Client: The target is a bacterial glyoxalase/bleomycin resistance protein/dioxygenase.

Target sequence: MKAINVYLVFDGNCGEAMEYYHKALGGEIFKMKFSDAPGGAPPGAGDRYVHIAIKNGNVLLMASDNMPGMPFTQGTNYSVCISCDSNDEVDKLFKHLSVGGHVHMPPGEQFWAHRFAGFTDKFGINWMLNHEKPMQG

Starting minibinder: MSEREKMLERVKAMYKIVVKEHKKMGAEDALNTVRIEFLKLFPMYFENEKEKNNFAKELKALMQ

Modelled complex:
């Protein structure tokens, strides 16, 4: 097994969403539209992004827009979890990423975490922010 | 060259750029995932499974 990677899919707002995430995550960002390749965009692709990557140290987030007319359904059966280094990092990321979304668990202590938050953002992506307690022993 | 064949050449060009940029960012180990997503984005451009498999091999070669 080489890796597990997160790859998000949007239906036309990948650029907006990934710029929004980049402001919170920092690091490098690479963006490519369907139209940036030689020969122009496929019909109906417009300003859609074929690939966006955000890299900050060990953090890698990737995404694209679907082709127009392909099936697109948002789901509730996953979360992207950020393993945070402090309570302040949980609070900072929550303040940024949760705006306009739906909060399932506001930032607070849990039996496993000094600070944890769970929410769906305004783009329909499900997040968990977790500052884990040390394991006993 | 048909519109379908032109699109497949465009997909190879796009992936080649992604390979270069992912290497620059230290994200080369994600290129397998990106290749699979590219194959999933353009399924309408393959006439049969043999062509799809050959194209997948071509994209994998671009990772080198």

All structures and outcomes here are computed, and none has been checked by experiment.

The first step changes binder glutamate 21 to arginine, in the first helix, where it rests against target Phe30. What happens?

Consultant: Predicted affinity is essentially unchanged, so the starting design remains the template. Arg21 also lies against Phe30, suggesting that this contact depends more on the side chain's carbon stretch than on its charge.

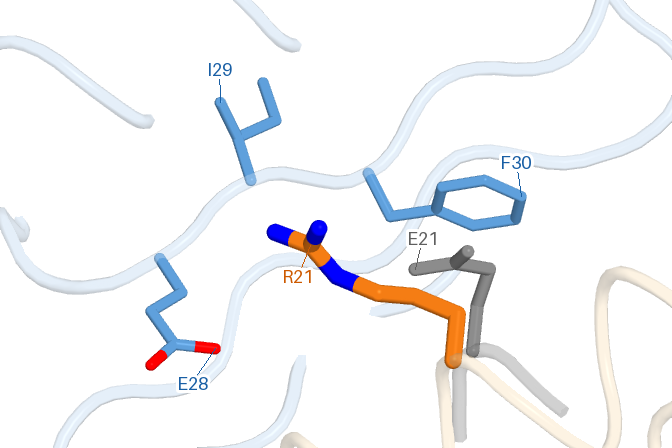
Glutamate 21 to arginine beside target Glu28, Ile29 and Phe30, with the old side chain gray, the new one orange and target residues blue. Only one of the repeated predictions is pictured each time, with dashes for its possible hydrogen bonds; the text counts only contacts that most of the models share.

Client: In the binder's second helix, Glu37 leans on target Tyr7. What about glutamate 37 to methionine?

Consultant: It is predicted to bind about as well, and the template stays. Met37 keeps the Tyr7 contact, so the acid group appears dispensable.

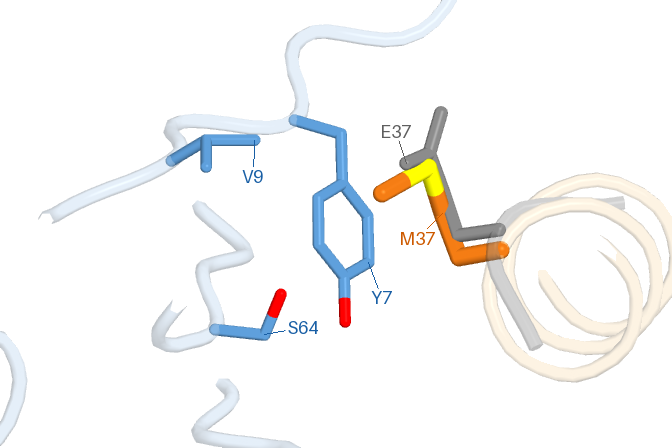
Glutamate 37 to methionine near target Tyr7, Val9 and Ser64.

Client: Binder Thr33 hydrogen-bonds to target Asn5 and touches Tyr7 and Met62. And threonine 33 to valine?

Consultant: No real change is expected, and it is not kept. Valine, similar in shape but without a hydroxyl, still meets Asn5 and Tyr7 while losing the hydrogen bond and the Met62 contact. Neither seems essential.

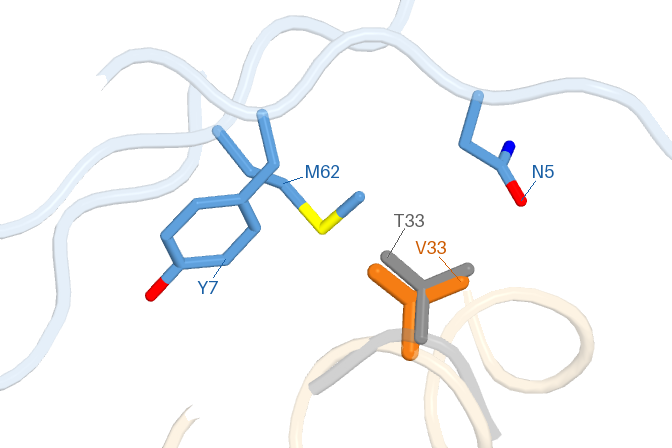
Threonine 33 to valine with target Asn5, Tyr7 and Met62.

Client: Next come aspartate 29 to glutamate and alanine 30 to leucine. Binder Asp29 only grazes target Asn5, while Ala30 sits against target Met62.

Consultant: The pair is predicted to diminish binding and is dropped. No reliable bound arrangement emerges. Leucine may be too bulky where the second helix approaches Met62, but either replacement could be responsible.

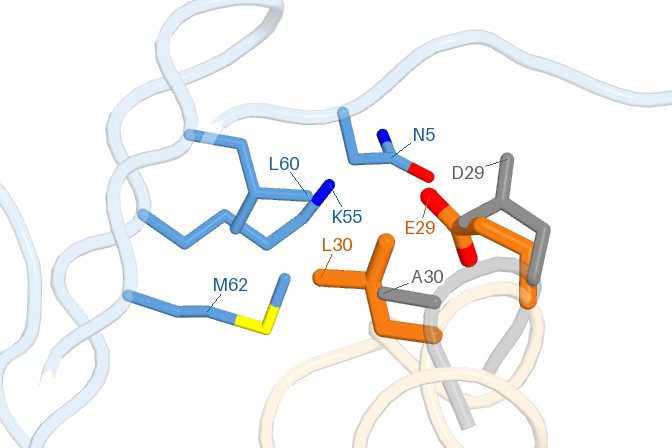
Alanine 30 to leucine and aspartate 29 to glutamate near target Asn5, Lys55, Leu60 and Met62.

Client: What of glutamate 21 to aspartate with phenylalanine 42 to leucine? Binder Glu21 touches target Phe30, and Phe42 contacts target Phe34 and Val50.

Consultant: Predicted affinity decreases, so the template holds. Asp21 still reaches Phe30, but Leu42 finds no lasting partner, and binder His22 shifts its packing from target His51 to Phe30. Losing the ring's reach into a hydrophobic patch is a plausible cause, though the shorter Asp21 may contribute.

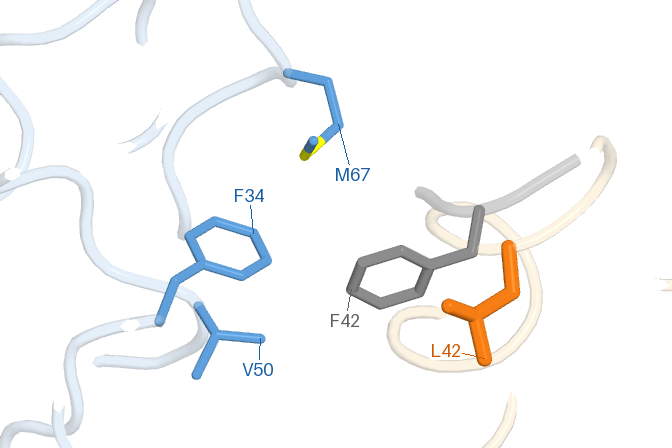
Phenylalanine 42 to leucine near target Phe34, Val50 and Met67.

Client: Binder Arg10, in the first helix, hydrogen-bonds to the backbone of a target loop at Pro38 and Gly39. How does arginine 10 to threonine fare?

Consultant: About level in predicted affinity, and it is not adopted. Thr10 gives up those bonds and touches target Ala37, while the backbone of binder Met25 gains a hydrogen bond to target Lys55. The loop bonds may be worth little, or their loss may be offset.

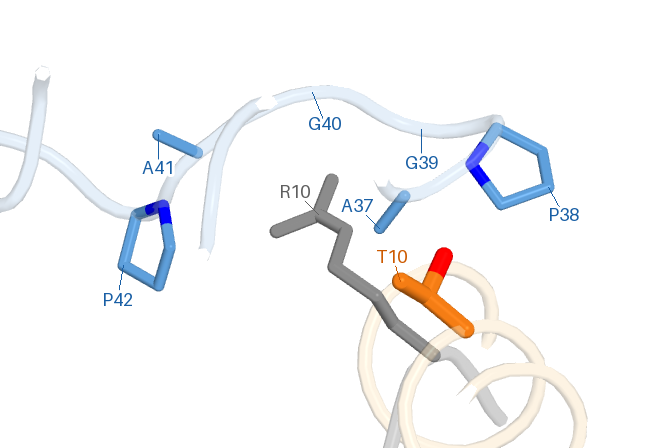
Arginine 10 to threonine beside the target loop from Ala37 to Pro42.

Client: Now glutamate 21 to leucine with phenylalanine 38 to arginine. Binder Glu21 meets target Phe30, and Phe38 lies over target Val50 and His51.

Consultant: This is predicted to bind far worse and is discarded. The binder has no dependable placement. Burying a charge where an aromatic ring covered the target's strand is the likelier problem, although Leu21 is not tested alone.

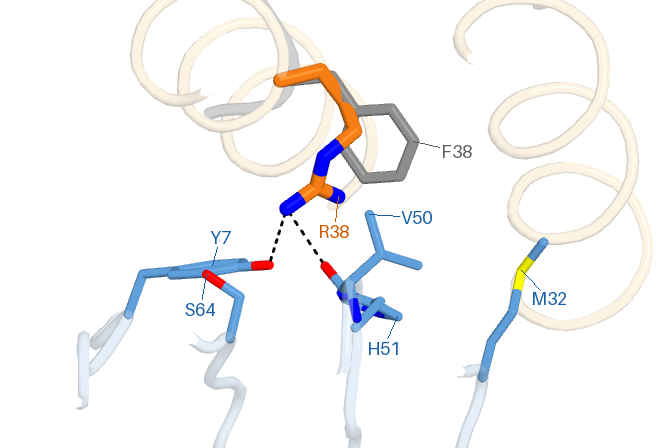
Phenylalanine 38 to arginine among target Tyr7, Met32, Val50, His51 and Ser64.

Client: Back at the binder's contact with target Tyr7, what does glutamate 37 to valine do?

Consultant: Predicted binding hardly moves, leaving the template as it is. Even short, branched Val37 reaches Tyr7, so length seems no more critical here than charge.

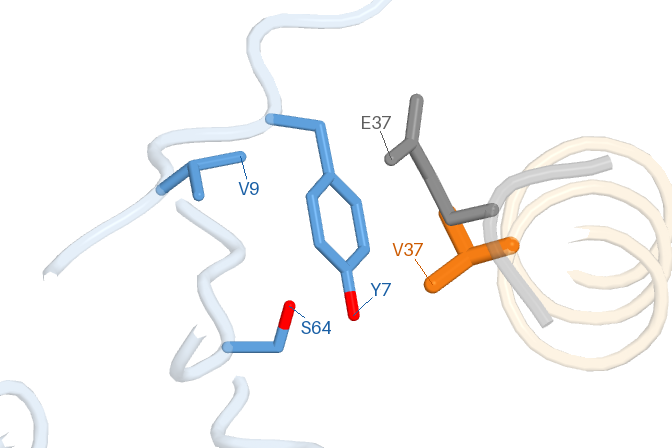
Glutamate 37 to valine with target Tyr7, Val9 and Ser64.

Client: Consider alanine 30 to glycine plus leucine 41 to alanine. These binder residues rest on target Met62 and Phe34, respectively.

Consultant: Together they are expected to hurt, and neither is kept. Both smaller residues merely brush the target, and binder Arg10 loses its hold on target Gly39. Reduced hydrophobic packing probably matters, and glycine may loosen the helix, but the effects cannot be separated.

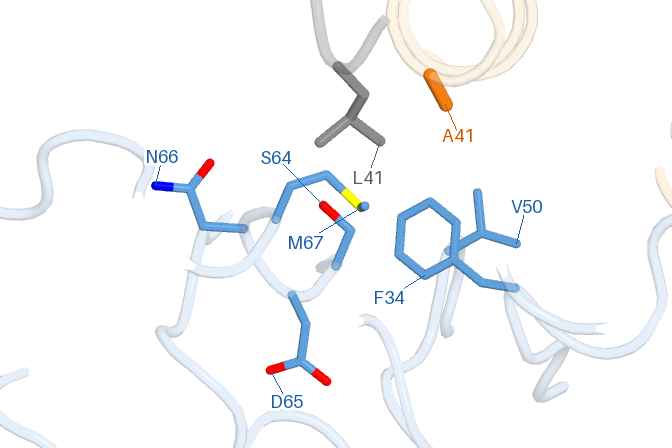
Leucine 41 to alanine near target Phe34, Val50, Asn66 and Met67.

Client: What if arginine 10 to threonine joins glutamate 37 to leucine? Binder Arg10 bonds to the target's Pro38 and Gly39 backbone, and Glu37 touches target Tyr7.

Consultant: The prediction is much the same as for the template, which stays. Thr10 meets target Ala37, Leu37 meets Tyr7, and binder Thr33 lets go of target Asn5 and Met62. These positions again look tolerant.

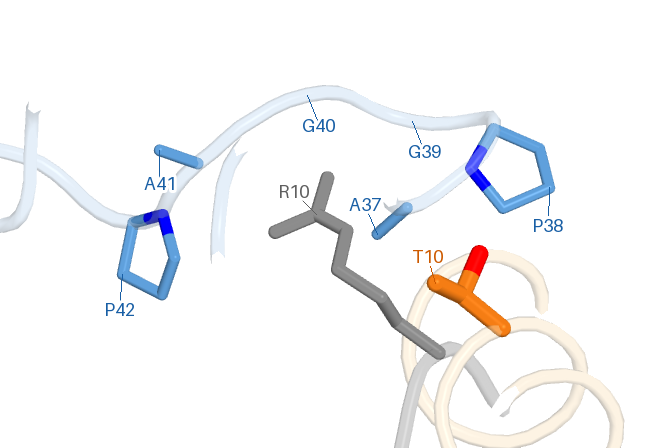
Arginine 10 to threonine near target Ala37, Pro38, Gly39 and Gly40.

Client: And leucine 41 to methionine, where the binder touches target Phe34?

Consultant: Expected binding is about equal, so it is not carried forward. Met41 keeps Phe34 and also reaches target Val50. Another sizable nonpolar side chain seems to serve, though the added contact brings no clear gain.

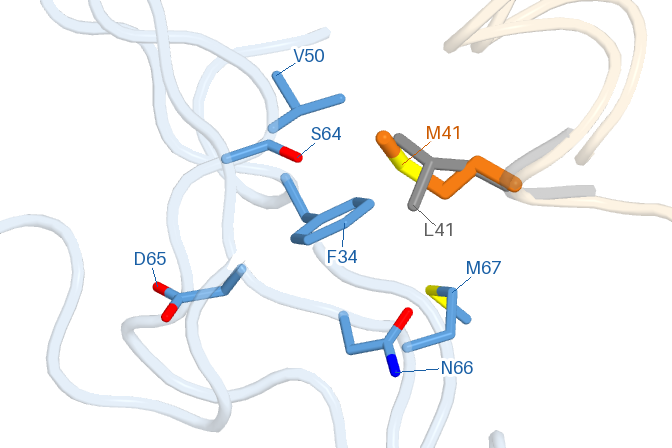
Leucine 41 to methionine with target Phe34, Val50, Asn66 and Met67.

Client: Binder Gly26, in the loop between the helices, just skims target Lys55. What follows from glycine 26 to tyrosine?

Consultant: The replacement is predicted to diminish binding and is set aside. The complex has no trustworthy arrangement. Glycine allows backbone angles that other residues resist, so tyrosine may distort the turn, or its ring may crowd the target.

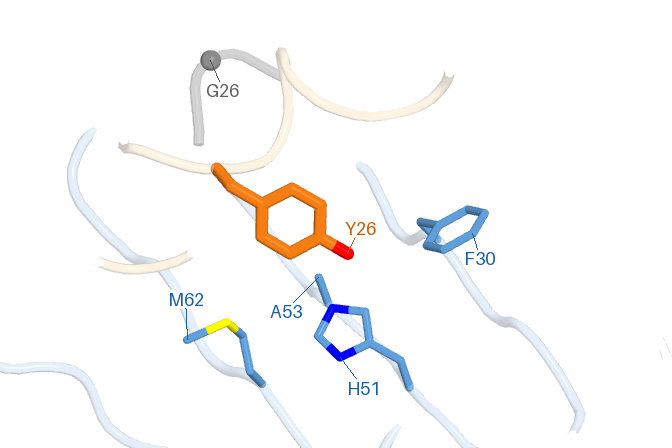
Glycine 26 to tyrosine, laid onto the earlier design's pose, with target Phe30, His51, Ala53 and Met62.

Client: Take arginine 35 to lysine, in the binder's second helix, with glutamate 47 to lysine, in the loop after it. Neither old residue consistently touches the target.

Consultant: Predicted affinity increases, and this becomes the template. Neither lysine makes a lasting contact, and binder Thr33 loses its packing against target Asn5, so the contacts do not explain the gain. A more positive overall charge or a steadier binder fold might.

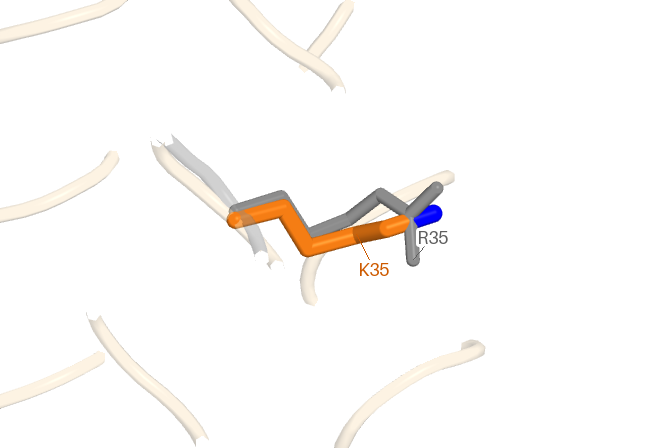
Arginine 35 to lysine, with no target residue close enough to be drawn.

Client: With those lysines in place, how about valine 34 to glutamine? Binder Val34 sits against target His51.

Consultant: A large drop in affinity is predicted, so the valine stays. No convincing bound position is found. A longer, polar side chain probably cannot fit this close-packed spot or satisfy its amide there.

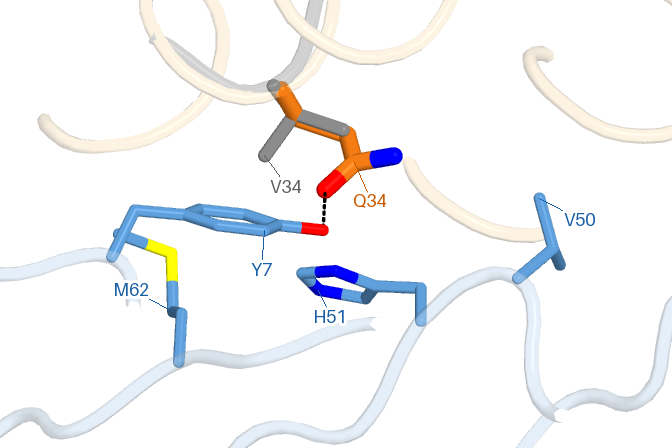
Valine 34 to glutamine among target Tyr7, Val50, His51 and Met62.

Client: Then methionine 14 to tyrosine with methionine 44 to lysine. Binder Met14 nestles among target Met32, Phe34, Ala37 and Val50, while Met44 has no regular partner.

Consultant: The pair is predicted to boost binding, and both enter the template. Tyr14 retains those contacts and hydrogen-bonds to the backbone of target Phe34. Binder Arg10 shifts from target Gly39 to Gly40 and Pro42, and binder Phe42 reaches target Met67. A ring that fills the hydrophobic patch while anchoring its hydroxyl is a plausible explanation, but Lys44, though it stays clear of the target, may share the credit.

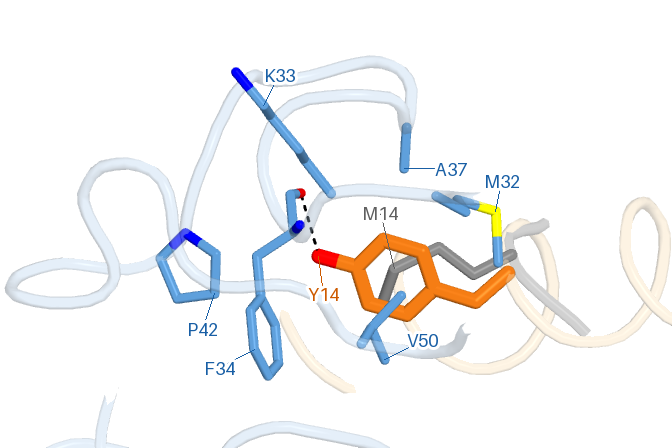
Methionine 14 to tyrosine with target Met32, Phe34, Ala37 and Val50.

Client: On this template, binder Glu21 still touches target Phe30. What about glutamate 21 to methionine?

Consultant: Predicted affinity holds steady, and the glutamate remains. Met21 lies on Phe30, now joined by binder Met25. As with arginine, a long, flexible side chain appears sufficient, charged or not.

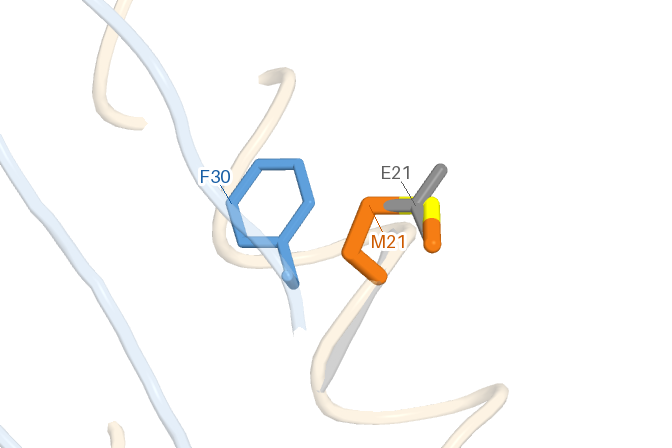
Glutamate 21 to methionine beside target Phe30.

Client: Binder Pro43, in the second helix, only lightly touches target Met70. What does proline 43 to serine do?

Consultant: It is expected to help and joins the template. Ser43 has no stable target contact, but binder Arg10 regains its bond to target Gly39, His22 packs against target His51 again, and Phe42 trades target Met67 for Val50. Proline interrupts a helix's backbone hydrogen bonding, so removing it may let the binder settle better.

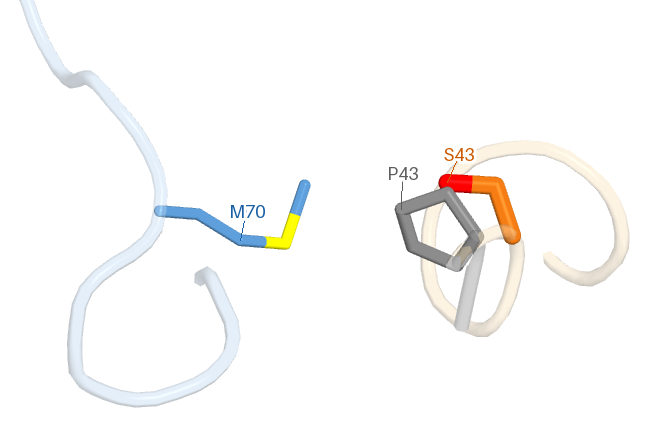
Proline 43 to serine near target Met70.

Client: Which design is best overall?

Consultant: That one, carrying Tyr14, Lys35, Ser43, Lys44 and Lys47. It is predicted to bind far better than the start, with a confidently modelled interface.

Final sequence: MSEREKMLERVKAYYKIVVKEHKKMGAEDALNTVKIEFLKLFSKYFKNEKEKNNFAKELKALMQ

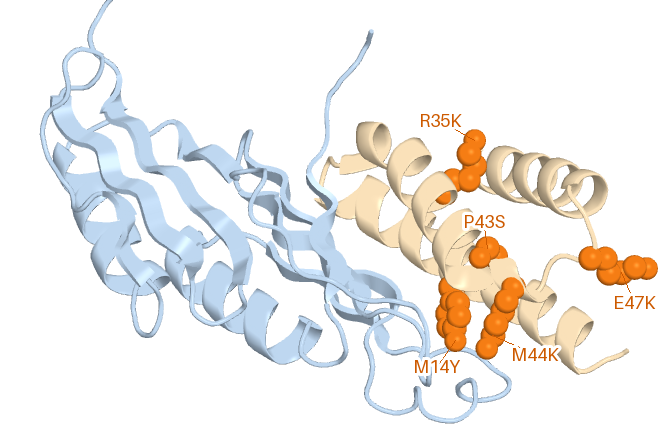
The final complex, with the target pale blue, the binder pale orange and side chains that differ from the start as orange spheres.

Client: What does this target want from a binder?

Consultant: The predictions favor nonpolar coverage of its strands and the neighboring Phe34. Binder Tyr14 suits the patch around target Met32, Phe34 and Val50, with a hydrogen bond to the backbone. Small, nonpolar Val34 belongs against target His51, to which binder His22 hydrogen-bonds. Steps with paired replacements suggest keeping aromatic rings at binder positions 38 and 42, alanine at 30, and leucine or methionine at 41.

Binder positions 10, 21, 33 and 37 touch the target but accept other chemistry without predicted gain. Away from the main contacts, the predictions favor serine over proline at 43 and the designs carrying lysines at 35, 44 and 47. They argue against a bulky residue in place of Gly26, a long polar one at 34 and, less certainly, a charge at 38 or smaller side chains facing target Phe34.